A methionine, next to a proline on a loop of the target, offers a flexible nonpolar side chain in a site otherwise rich in arginines. The target is a methyltransferase family protein, and the binder is a helical minibinder of 91 residues.

Target sequence: MVDRRRRSVRTALVGEALRVALAARERTDPAAGADRAGADRPRSDRVGSDRVGSDRVGSDRGGLDIVDLGGGTGGFAVPLAVEGHRVTVVDPSPDALASLERRARDEGVSELVRGVQGDAAELPGLAGESSADAVLCHGVLEVVDDPVQALQAMASVLREGGVLSLLVAQRNAVVLARALAGHLAEARIALQDPDGRWGATDPMPRRFDETGITAQLADAGFLVHTVHGVRTFADLVPSAFVDSEPGAADSLAELERAASRHPAFRALATQLHILATR

Starting binder sequence: SLAYIVRQILFGDDPDDIFDAFADRIGDPELLEALRAALYNGDSEEERIELIGQFLQALAETDREFAEILVRAFAQRFGSDTEDFFRSFLR

Predicted starting complex, target first:
């Protein structure tokens, strides 16, 4: 299960950073001092208020409103719903949304997960303005018609102080990968291209770098808090070594974590994970 | 669409995401079975890479242009050293 372990490390790295940001969003209550007073006292004293606003049932403590743009079969959405969040997955694939529904049912969270067919351009109409505490946008900006419009759409559906989790392909890693594959002319073309493309055989419509995506986020009204590299070394470490050496997969995961915020190494990462607020 | 499939190859952590993206485009049951083997079988990354090569070979018999694009997409997922290996299945 080497592929599963490598996939788990990527999801874990993004998921860990995401959950820190979601926890911080949950704590932006104006009564921020309440958690100090209730350190030993869980939420038993709030039970007496459920008679008034019964929408409180299951919502307050872990119940953020999350939009997972391009969330597919619910790899992030279903676990977040198990944690008590209300997640709307927007995806163009009806098969992915059918799989999402089955998974949510199997985990007992059908009432917390909603699948909606659509794309980034339709997002304000599908989710509503100022309707979400967080938006996940993982691997979507590469394939939309207009990334600027997509960022604006996500900003419009977020509440004030709401969280954006953005995961994008980084162009620097592609230049390195094309050179390592022996395609030096393609590497040079990708290096010079504004979108990091090497030509007509390039499967990706566009890629980003940290400077460019950070500027686009600022222009859309986001404040960037963290930037992490994802898959910095995964392409560089031989798969045969990871498959055959005991503990190599765990060592690779630890190296990826240690390098994820390092400016020099995240500049080489295959993907950038960015946490920002509106 | 092609961009959607490529997105699932590069960013998808779940084989169901990848399979469902292809199932929207591929109607041939033999190709879908080859894809299922590539995504769900194999105890190691090397076994999975070989099964993906077999899927690409089968795809190239009916859609070589698509298969050649996917060689590059899968190589981006599995490492640049796999590109020549995948391409060898198309010959």
């Amino acid at each position: 299960m080497v592929d599963r372990r490598r996939r788990s490390v990527r999801t874990a790295l993004v998921g860990e950073a995401l959950r820190v940001a979601l926890a911080a969003r949950e704590r932006t209550d104006p009564a921020a001092g309440a958690d100090r007073a209730g350190a030993d006292r869980p939420r038993s004293d709030r039970v007496g208020s459920d008679r008034v606003g019964s929408d409180r049932v299951g919502s307050d403590r872990g119940g953020l409103d999350i939009v997972d743009l391009g969330g597919g079969t619910g790899g992030f959405a279903v676990p977040l719903a198990v944690e008590g969040h209300r997640v709307t997955v927007v995806d163009p694939s009806p098969d992915a949304l059918a799989s999402l529904e089955r998974r949510a049912r199997d985990e007992g969270v059908s009432e917390l997960v909603r699948g909606v067919q659509g794309d980034a351009a339709e997002l304000p109409g599908l989710a509503g303005e100022s309707s979400a505490d967080a938006v996940l946008c993982h691997g979507v900006l590469e394939v939309v018609d207009d990334p600027v419009q997509a960022l604006q759409a996500m900003a419009s559906v977020l509440r004030e102080g709401g969280v954006l989790s953005l995961l994008v392909a980084q162009r620097n890693a592609v230049v390195l990968a094309r050179a390592l594959a022996g395609h030096l002319a393609e590497a040079r073309i990708a290096l010079q291209d504004p979108d990091g493309r090497w030509g007509a055989t390039d499967p990706m419509p566009r890629r980003f770098d940290e400077t460019g995506i950070t500027a686009q986020l600022a222009d859309a009204g986001f404040l960037v808090h963290t930037v992490h590299g994802v898959r910095t070394f995964a392409d560089l470490v031989p798969s045969a070594f990871v498959d055959s050496e005991p503990g190599a997969a765990d060592s690779l995961a630890e190296l990826e974590r240690a390098a994820s915020r390092h400016p020099a190494f995240r500049a080489l990462a295959t993907q950038l994970h960015i946490l920002a607020t509106r | 669409s092609l961009a959607y499939i490529v997105r699932q190859i590069l960013f998808g952590d779940d084989p169901d995401d990848i399979f469902d993206a292809f199932a929207d485009r591929i109607g041939d049951p033999e190709l879908l079975e080859a894809l299922r083997a590539a995504l769900y079988n194999g105890d190691s990354e090397e076994e999975r890479i070989e099964l993906i090569g077999q899927f690409l070979q089968a795809l190239a018999e009916t859609d070589r242009e698509f298969a050649e694009i996917l060689v590059r997409a899968f190589a981006q997922r599995f490492g640049s050293d796999t590109e020549d290996f995948f391409r060898s299945f198309l010959r």

All structures and effects on binding here are a prediction model's presumably sensible guesses, and none has been measured. Each mutant is built on and compared with the parent sequence, meaning the best design up to that point.

## Mutant 1: E83->A

Binder E83, on helix 6, forms a salt bridge with target R178 and a hydrogen bond with target H183. Prediction places E83->A far below the parent sequence. The model finds no reliable binding arrangement. Alanine can make neither interaction, which suggests that this polar attachment helps hold the binder in place.

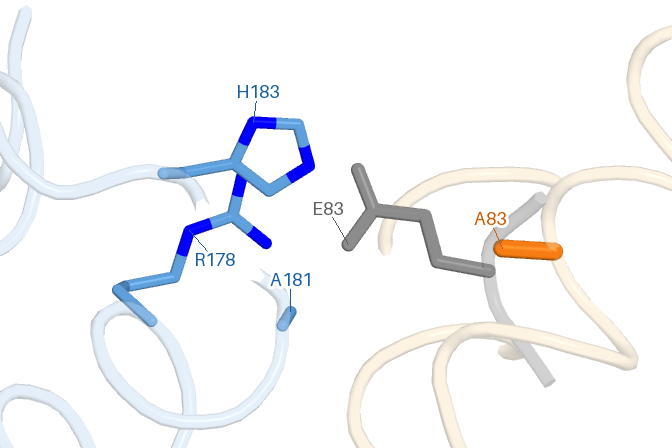
E83->A near target R178, A181 and H183, with the old side chain gray, the new one orange and target residues blue. Only one of the repeated predictions is pictured each time, with dashes for its possible hydrogen bonds; the discussion ignores those that don't recur across predictions.

## Mutant 2: F11->E, E45->N, S80->I

Binder F11, on helix 1, nestles among target G139, E142, L167, V168, A169 and Q271. On helix 4, E45 pairs with target R6, while S80 on helix 6 rests against target A177 and A181. Following these edits, the complex is predicted to be much less stable. No dependable placement emerges. A carboxylate in the largely nonpolar F11 pocket is a plausible cause, though it is not tested alone.

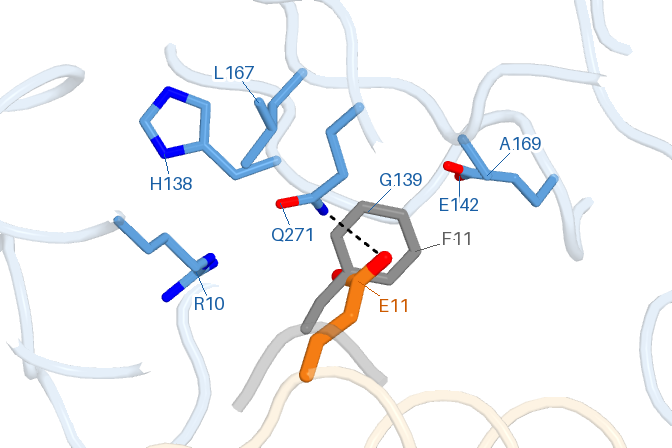
F11->E among target residues including E142, L167, A169 and Q271.

## Mutant 3: A3->R, R7->S, R48->E

On binder helix 1, A3 touches target V143, and R7 hydrogen-bonds to the target backbone at G70, H138 and G139. Binder R48, on helix 4, pairs with target D3. As a result of the edits, predicted affinity decreases. Binder R3 reaches target P205, E48 faces the like charge of target D3, and S7 keeps only the bond to target G139. Serine's short reach may explain the loss, but the edits are confounded.

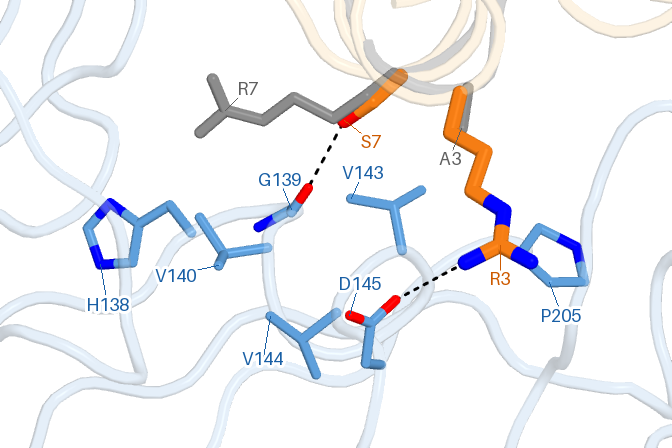
R7->S and A3->R near target H138, G139, V143 and P205.

## Mutant 4: D13->E, D43->H, S80->L

In the binder's loops, D13 engages target R7, R10 and T11, and D43 shares a backbone hydrogen bond with target M1. Binder S80 lies against target A177 and A181. The computed verdict on this mutant is that it destabilizes binding. Binder E13 retains only target T11, H43 loses the backbone bond, and L80 meets target A177 and L180. The lost polar contacts may matter, although no single edit can be blamed.

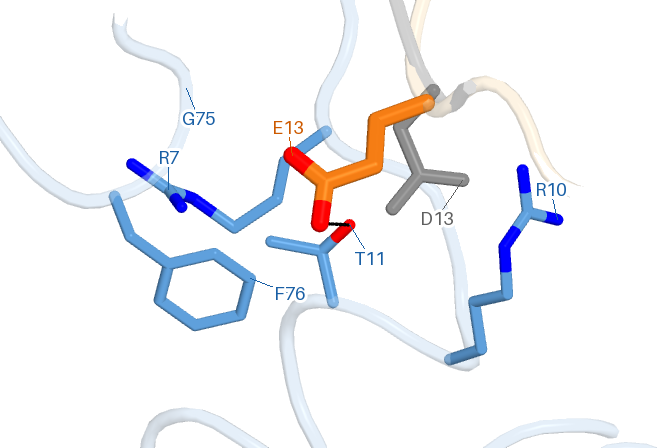
D13->E beside target R7, R10 and T11.

## Mutant 5: F11->Y, D17->N, F78->Y

Binder F11 fills its pocket, D17 on helix 2 hydrogen-bonds to the backbone and side chain of target T73, and F78 on helix 5 grazes target D3. In the model, the edits appear detrimental to binding. Binder Y11 leaves target L167 and V168 and bonds to target R207, while N17 loses the backbone bond. The added hydroxyl at position 11 may draw the ring away toward a polar partner, though the other edits could contribute.

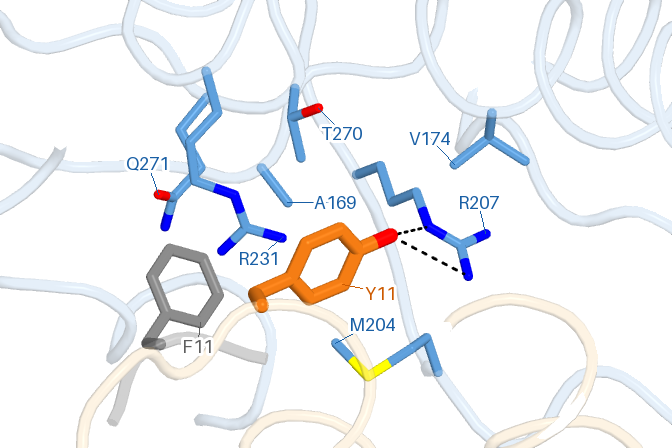
F11->Y with target A169, M204, R207 and Q271.

## Mutant 6: V6->I

Binder V6, on helix 1, sits against target P203 and M204, the loop's proline and methionine. Modelling V6->I against the target puts it far below the parent sequence. Isoleucine keeps P203 but loses M204, and binder F11 slips off target L167 and V168. The fit is probably so close that one extra carbon displaces the helix.

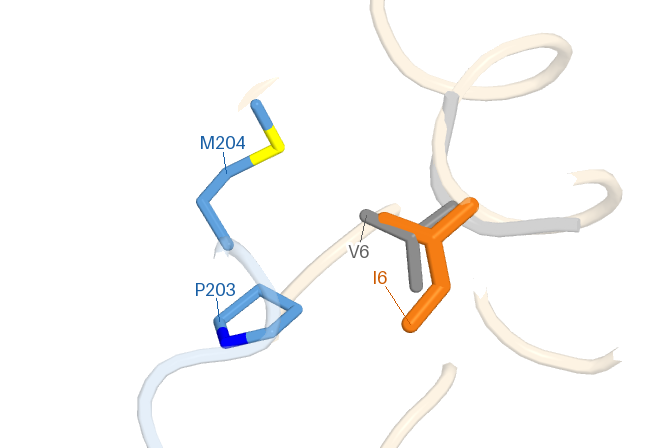
V6->I against target P203 and M204.

## Mutant 7: V6->E

The same binder valine, in contact with target P203 and M204, now becomes glutamate. After this edit, the modelled complex is far less stable. The binder's position is left uncertain. Glutamate is both longer and charged, so it likely adds the cost of burying a charge to a poor fit.

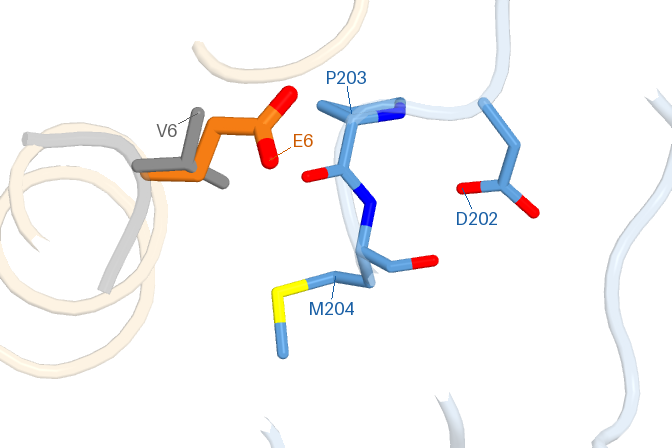
V6->E laid onto the parent sequence's pose, with target D202, P203 and M204.

## Mutant 8: D13->E, E45->D, E46->D

Binder D13 and E45 form salt bridges with target R10 and R6 respectively, and E46 on helix 4 touches target A240 and D243. With these edits, expected affinity roughly holds, and the parent sequence stays. Binder E13 moves to target F76, while D45 and D46 lie near target D243. The salt bridges disappear at little apparent cost, so keeping the charge may matter more here than exact pairing.

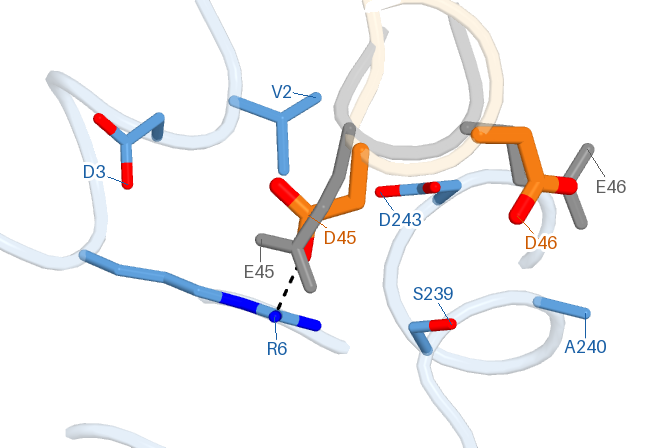
E45->D and E46->D near target D3, R6, A240 and D243.

## Mutant 9: D24->H, D43->M, R48->H

Binder D24, on helix 2, hydrogen-bonds to target S93 beside target D95. Binder D43 and R48 hold target M1 and D3 respectively. The predicted verdict is strongly destabilizing for binding. Binder H24 bonds to target D95, but M43 and H48 only brush target M1, and binder Y4 loses its hydrogen bond to target D91. The damage may come from several of these changes together.

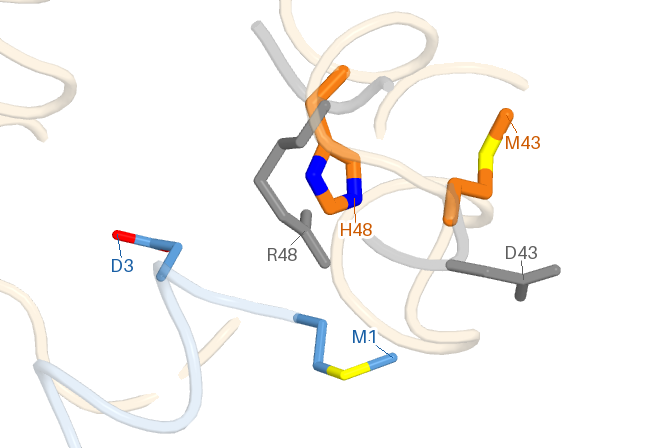
R48->H and D43->M with target M1 and D3.

## Mutant 10: P15->Q, D16->Y, E83->D

On binder helix 2, P15 scarcely reaches target R7 and D16 pairs with target R103. Binder E83 links target R178 and H183. The edits appear highly detrimental to modelled binding. No trustworthy complex results. Aspartate may be too short at position 83, in keeping with the alanine result, but removing the charge facing target R103 could also count.

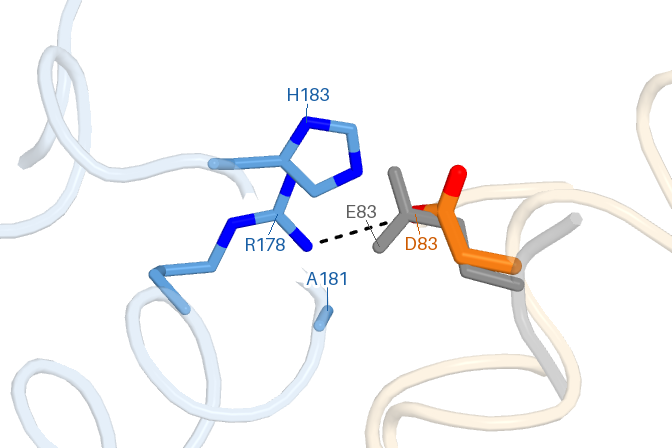
E83->D near target R178, A181 and H183.

## Mutant 11: L10->R, E45->A, R77->S

Binder L10, on helix 1, leans on target M204, and E45 pairs with target R6. Binder R77, on helix 5, bonds through its backbone to target R231. The prediction ranks this mutant far beneath the parent sequence. Its placement is too uncertain to read contacts from. One possibility is that arginine is poorly tolerated against the target's methionine.

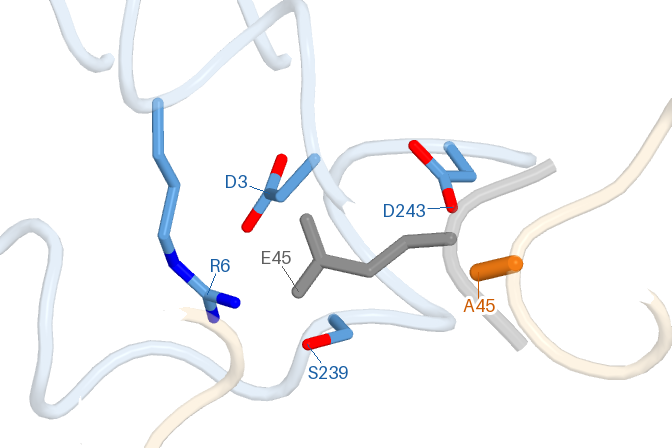
E45->A with target D3, R6, S239 and D243.

## Mutant 12: R48->E

This edit reverses the charge of binder R48, the salt-bridge partner of target D3. Following R48->E, the complex is predicted to be more stable, and the mutant becomes the parent sequence. Binder E48 now pairs with target R5. The target runs through consecutive arginines from R4 to R7, so an acid probably suits this neighborhood better. The loss in mutant 3, which shares this edit, therefore seems to depend on its other changes.

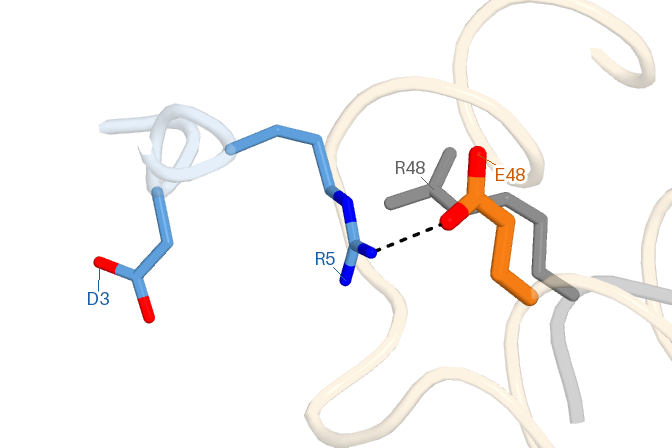
R48->E with target D3 and R5.

## Mutant 13: D20->I, G42->A, S44->T

Binder D20, on helix 2, touches target D95 and hydrogen-bonds to target S99. In a binder loop, G42 skims target R5 and S44 contacts target D243. As a result of the edits, computed affinity increases, and all three join E48 in the parent sequence. Binder I20 covers target D95 and A96, A42 gains a backbone hydrogen bond with target V2, and T44 makes only glancing contact. Replacing an acid beside D95 could help, as could the backbone pairing, but neither is isolated.

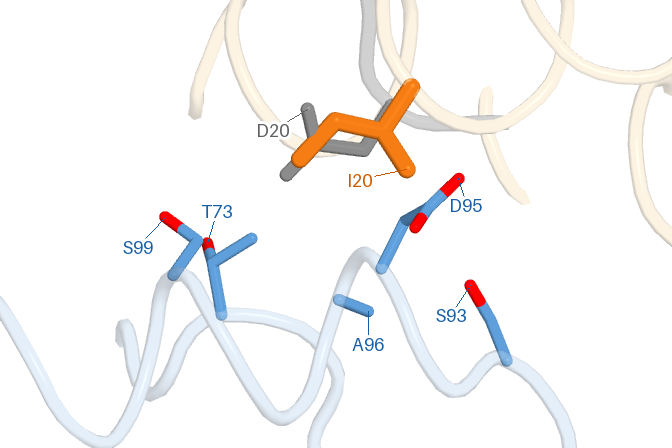
D20->I near target D95, A96 and S99.

## Mutant 14: D17->K, E45->I, G79->K

Binder D17 hydrogen-bonds to target T73, E45 now pairs with target R6 and R7, and loop residue G79 just reaches target D235. The model's verdict is severely destabilizing. Binder K17 and I45 still touch the target but lose those polar bonds, and K79 adds little contact. Removing acids and adding lysines probably works against such an arginine-rich surface.

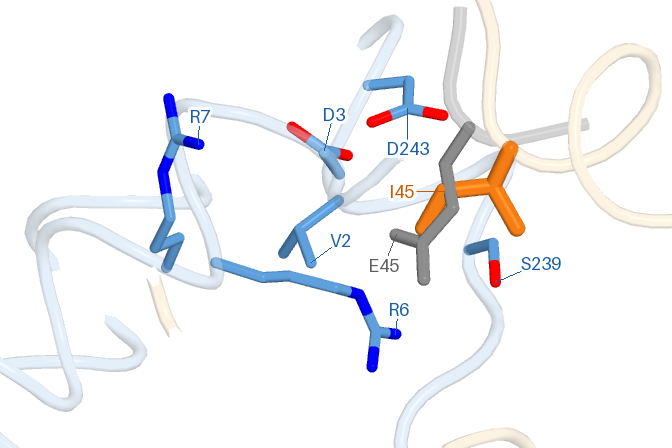
E45->I among target D3, R6, R7 and S239.

## Mutant 15: A3->R

Binder A3, resting on target V143, is now edited alone. A3->R appears largely inconsequential for predicted binding and is not kept. The arginine adds a salt bridge with target D145 and a hydrogen bond to the V143 backbone, gains perhaps offset by the cost of ordering a long side chain. This leaves binder R7->S as the likeliest culprit in mutant 3, although the parent sequence has since changed.

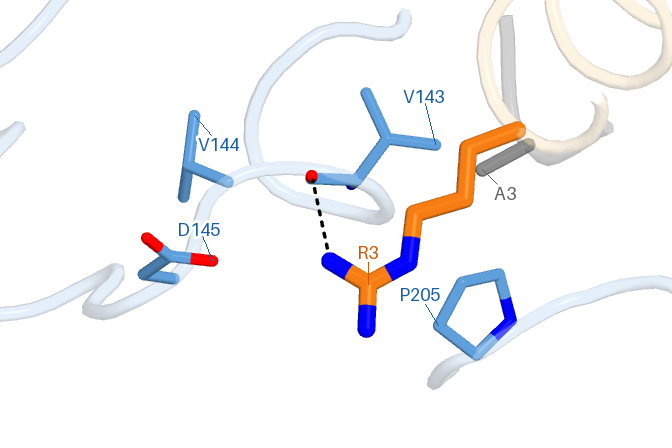
A3->R with target V143, D145 and P205.

## Mutant 16: I69->L, F78->M, E83->Y

On binder helix 5, I69 contacts target P203 and F78 lies at the fringe of target R6, R7 and S239. Binder E83 holds target R178 and H183. Computation places these edits far below the parent sequence. Binder L69 keeps its contact, and the M78 backbone bonds to target R6. Binder Y83 retains target H183 but loses the salt bridge, a likely contributor given that every mutant lacking E83 fares badly.

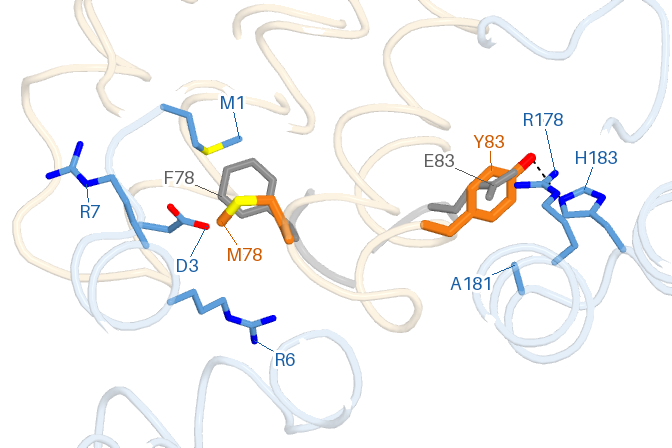
F78->M and E83->Y with target R6, R7, R178 and H183.

## Mutant 17: S80->L

Binder S80 touches target A177 in the current parent sequence. Following S80->L, the modelled complex is about equally stable, and the edit is not carried forward. Leucine contacts target L236 instead and makes a backbone hydrogen bond with target D235, apparently an even trade. This hints that the loss in mutant 4 involves its loop edits.

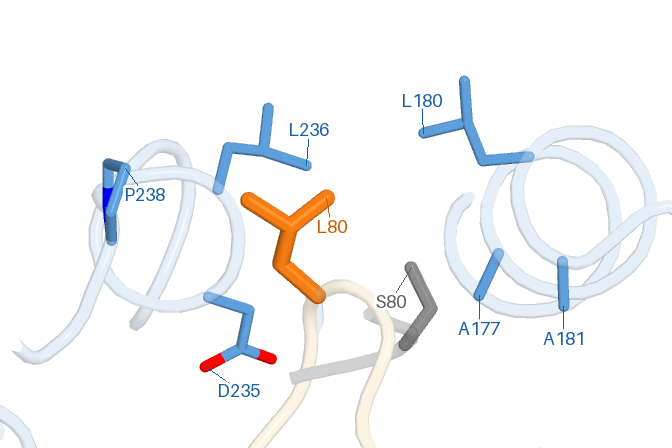
S80->L near target A177, D235 and L236.

## What the target wants

The best design is mutant 13, which carries D20->I, G42->A, S44->T and R48->E. It is predicted to bind far better than the starting design, with a confidently modelled interface.

Final binder sequence: SLAYIVRQILFGDDPDDIFIAFADRIGDPELLEALRAALYNADTEEEEIELIGQFLQALAETDREFAEILVRAFAQRFGSDTEDFFRSFLR

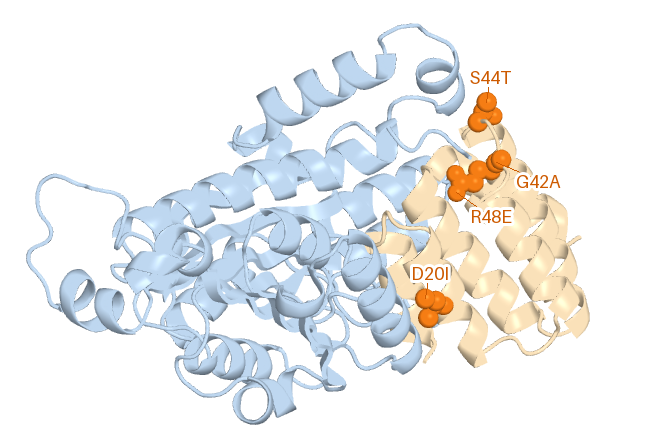
The final complex, with the target pale blue, the binder pale orange and side chains that differ from the start as orange spheres.

The predictions favor a closely fitted binder helix 1. Valine at position 6, against target P203 and M204, has direct support from single edits. Combined edits suggest keeping arginine at 7 to reach the target backbone, leucine at 10 against target M204, and phenylalanine at 11 in the pocket by target L167 and A169.

Around this core, the predictions favor acids on the binder: glutamate at 83 for target R178 and H183, glutamate at 48 for the target's N-terminal arginines, and probably an acid at 45 and aspartate at 17. Isoleucine at 20, alanine at 42 and threonine at 44 are favored as a group. Binder positions 3 and 80 accept the larger arginine and leucine without clear gain. The changes to avoid, by these predictions, are extra bulk or charge at 6, replacement of E83, and probably polar groups at 10 or 11 and added positive charge near the target's arginines.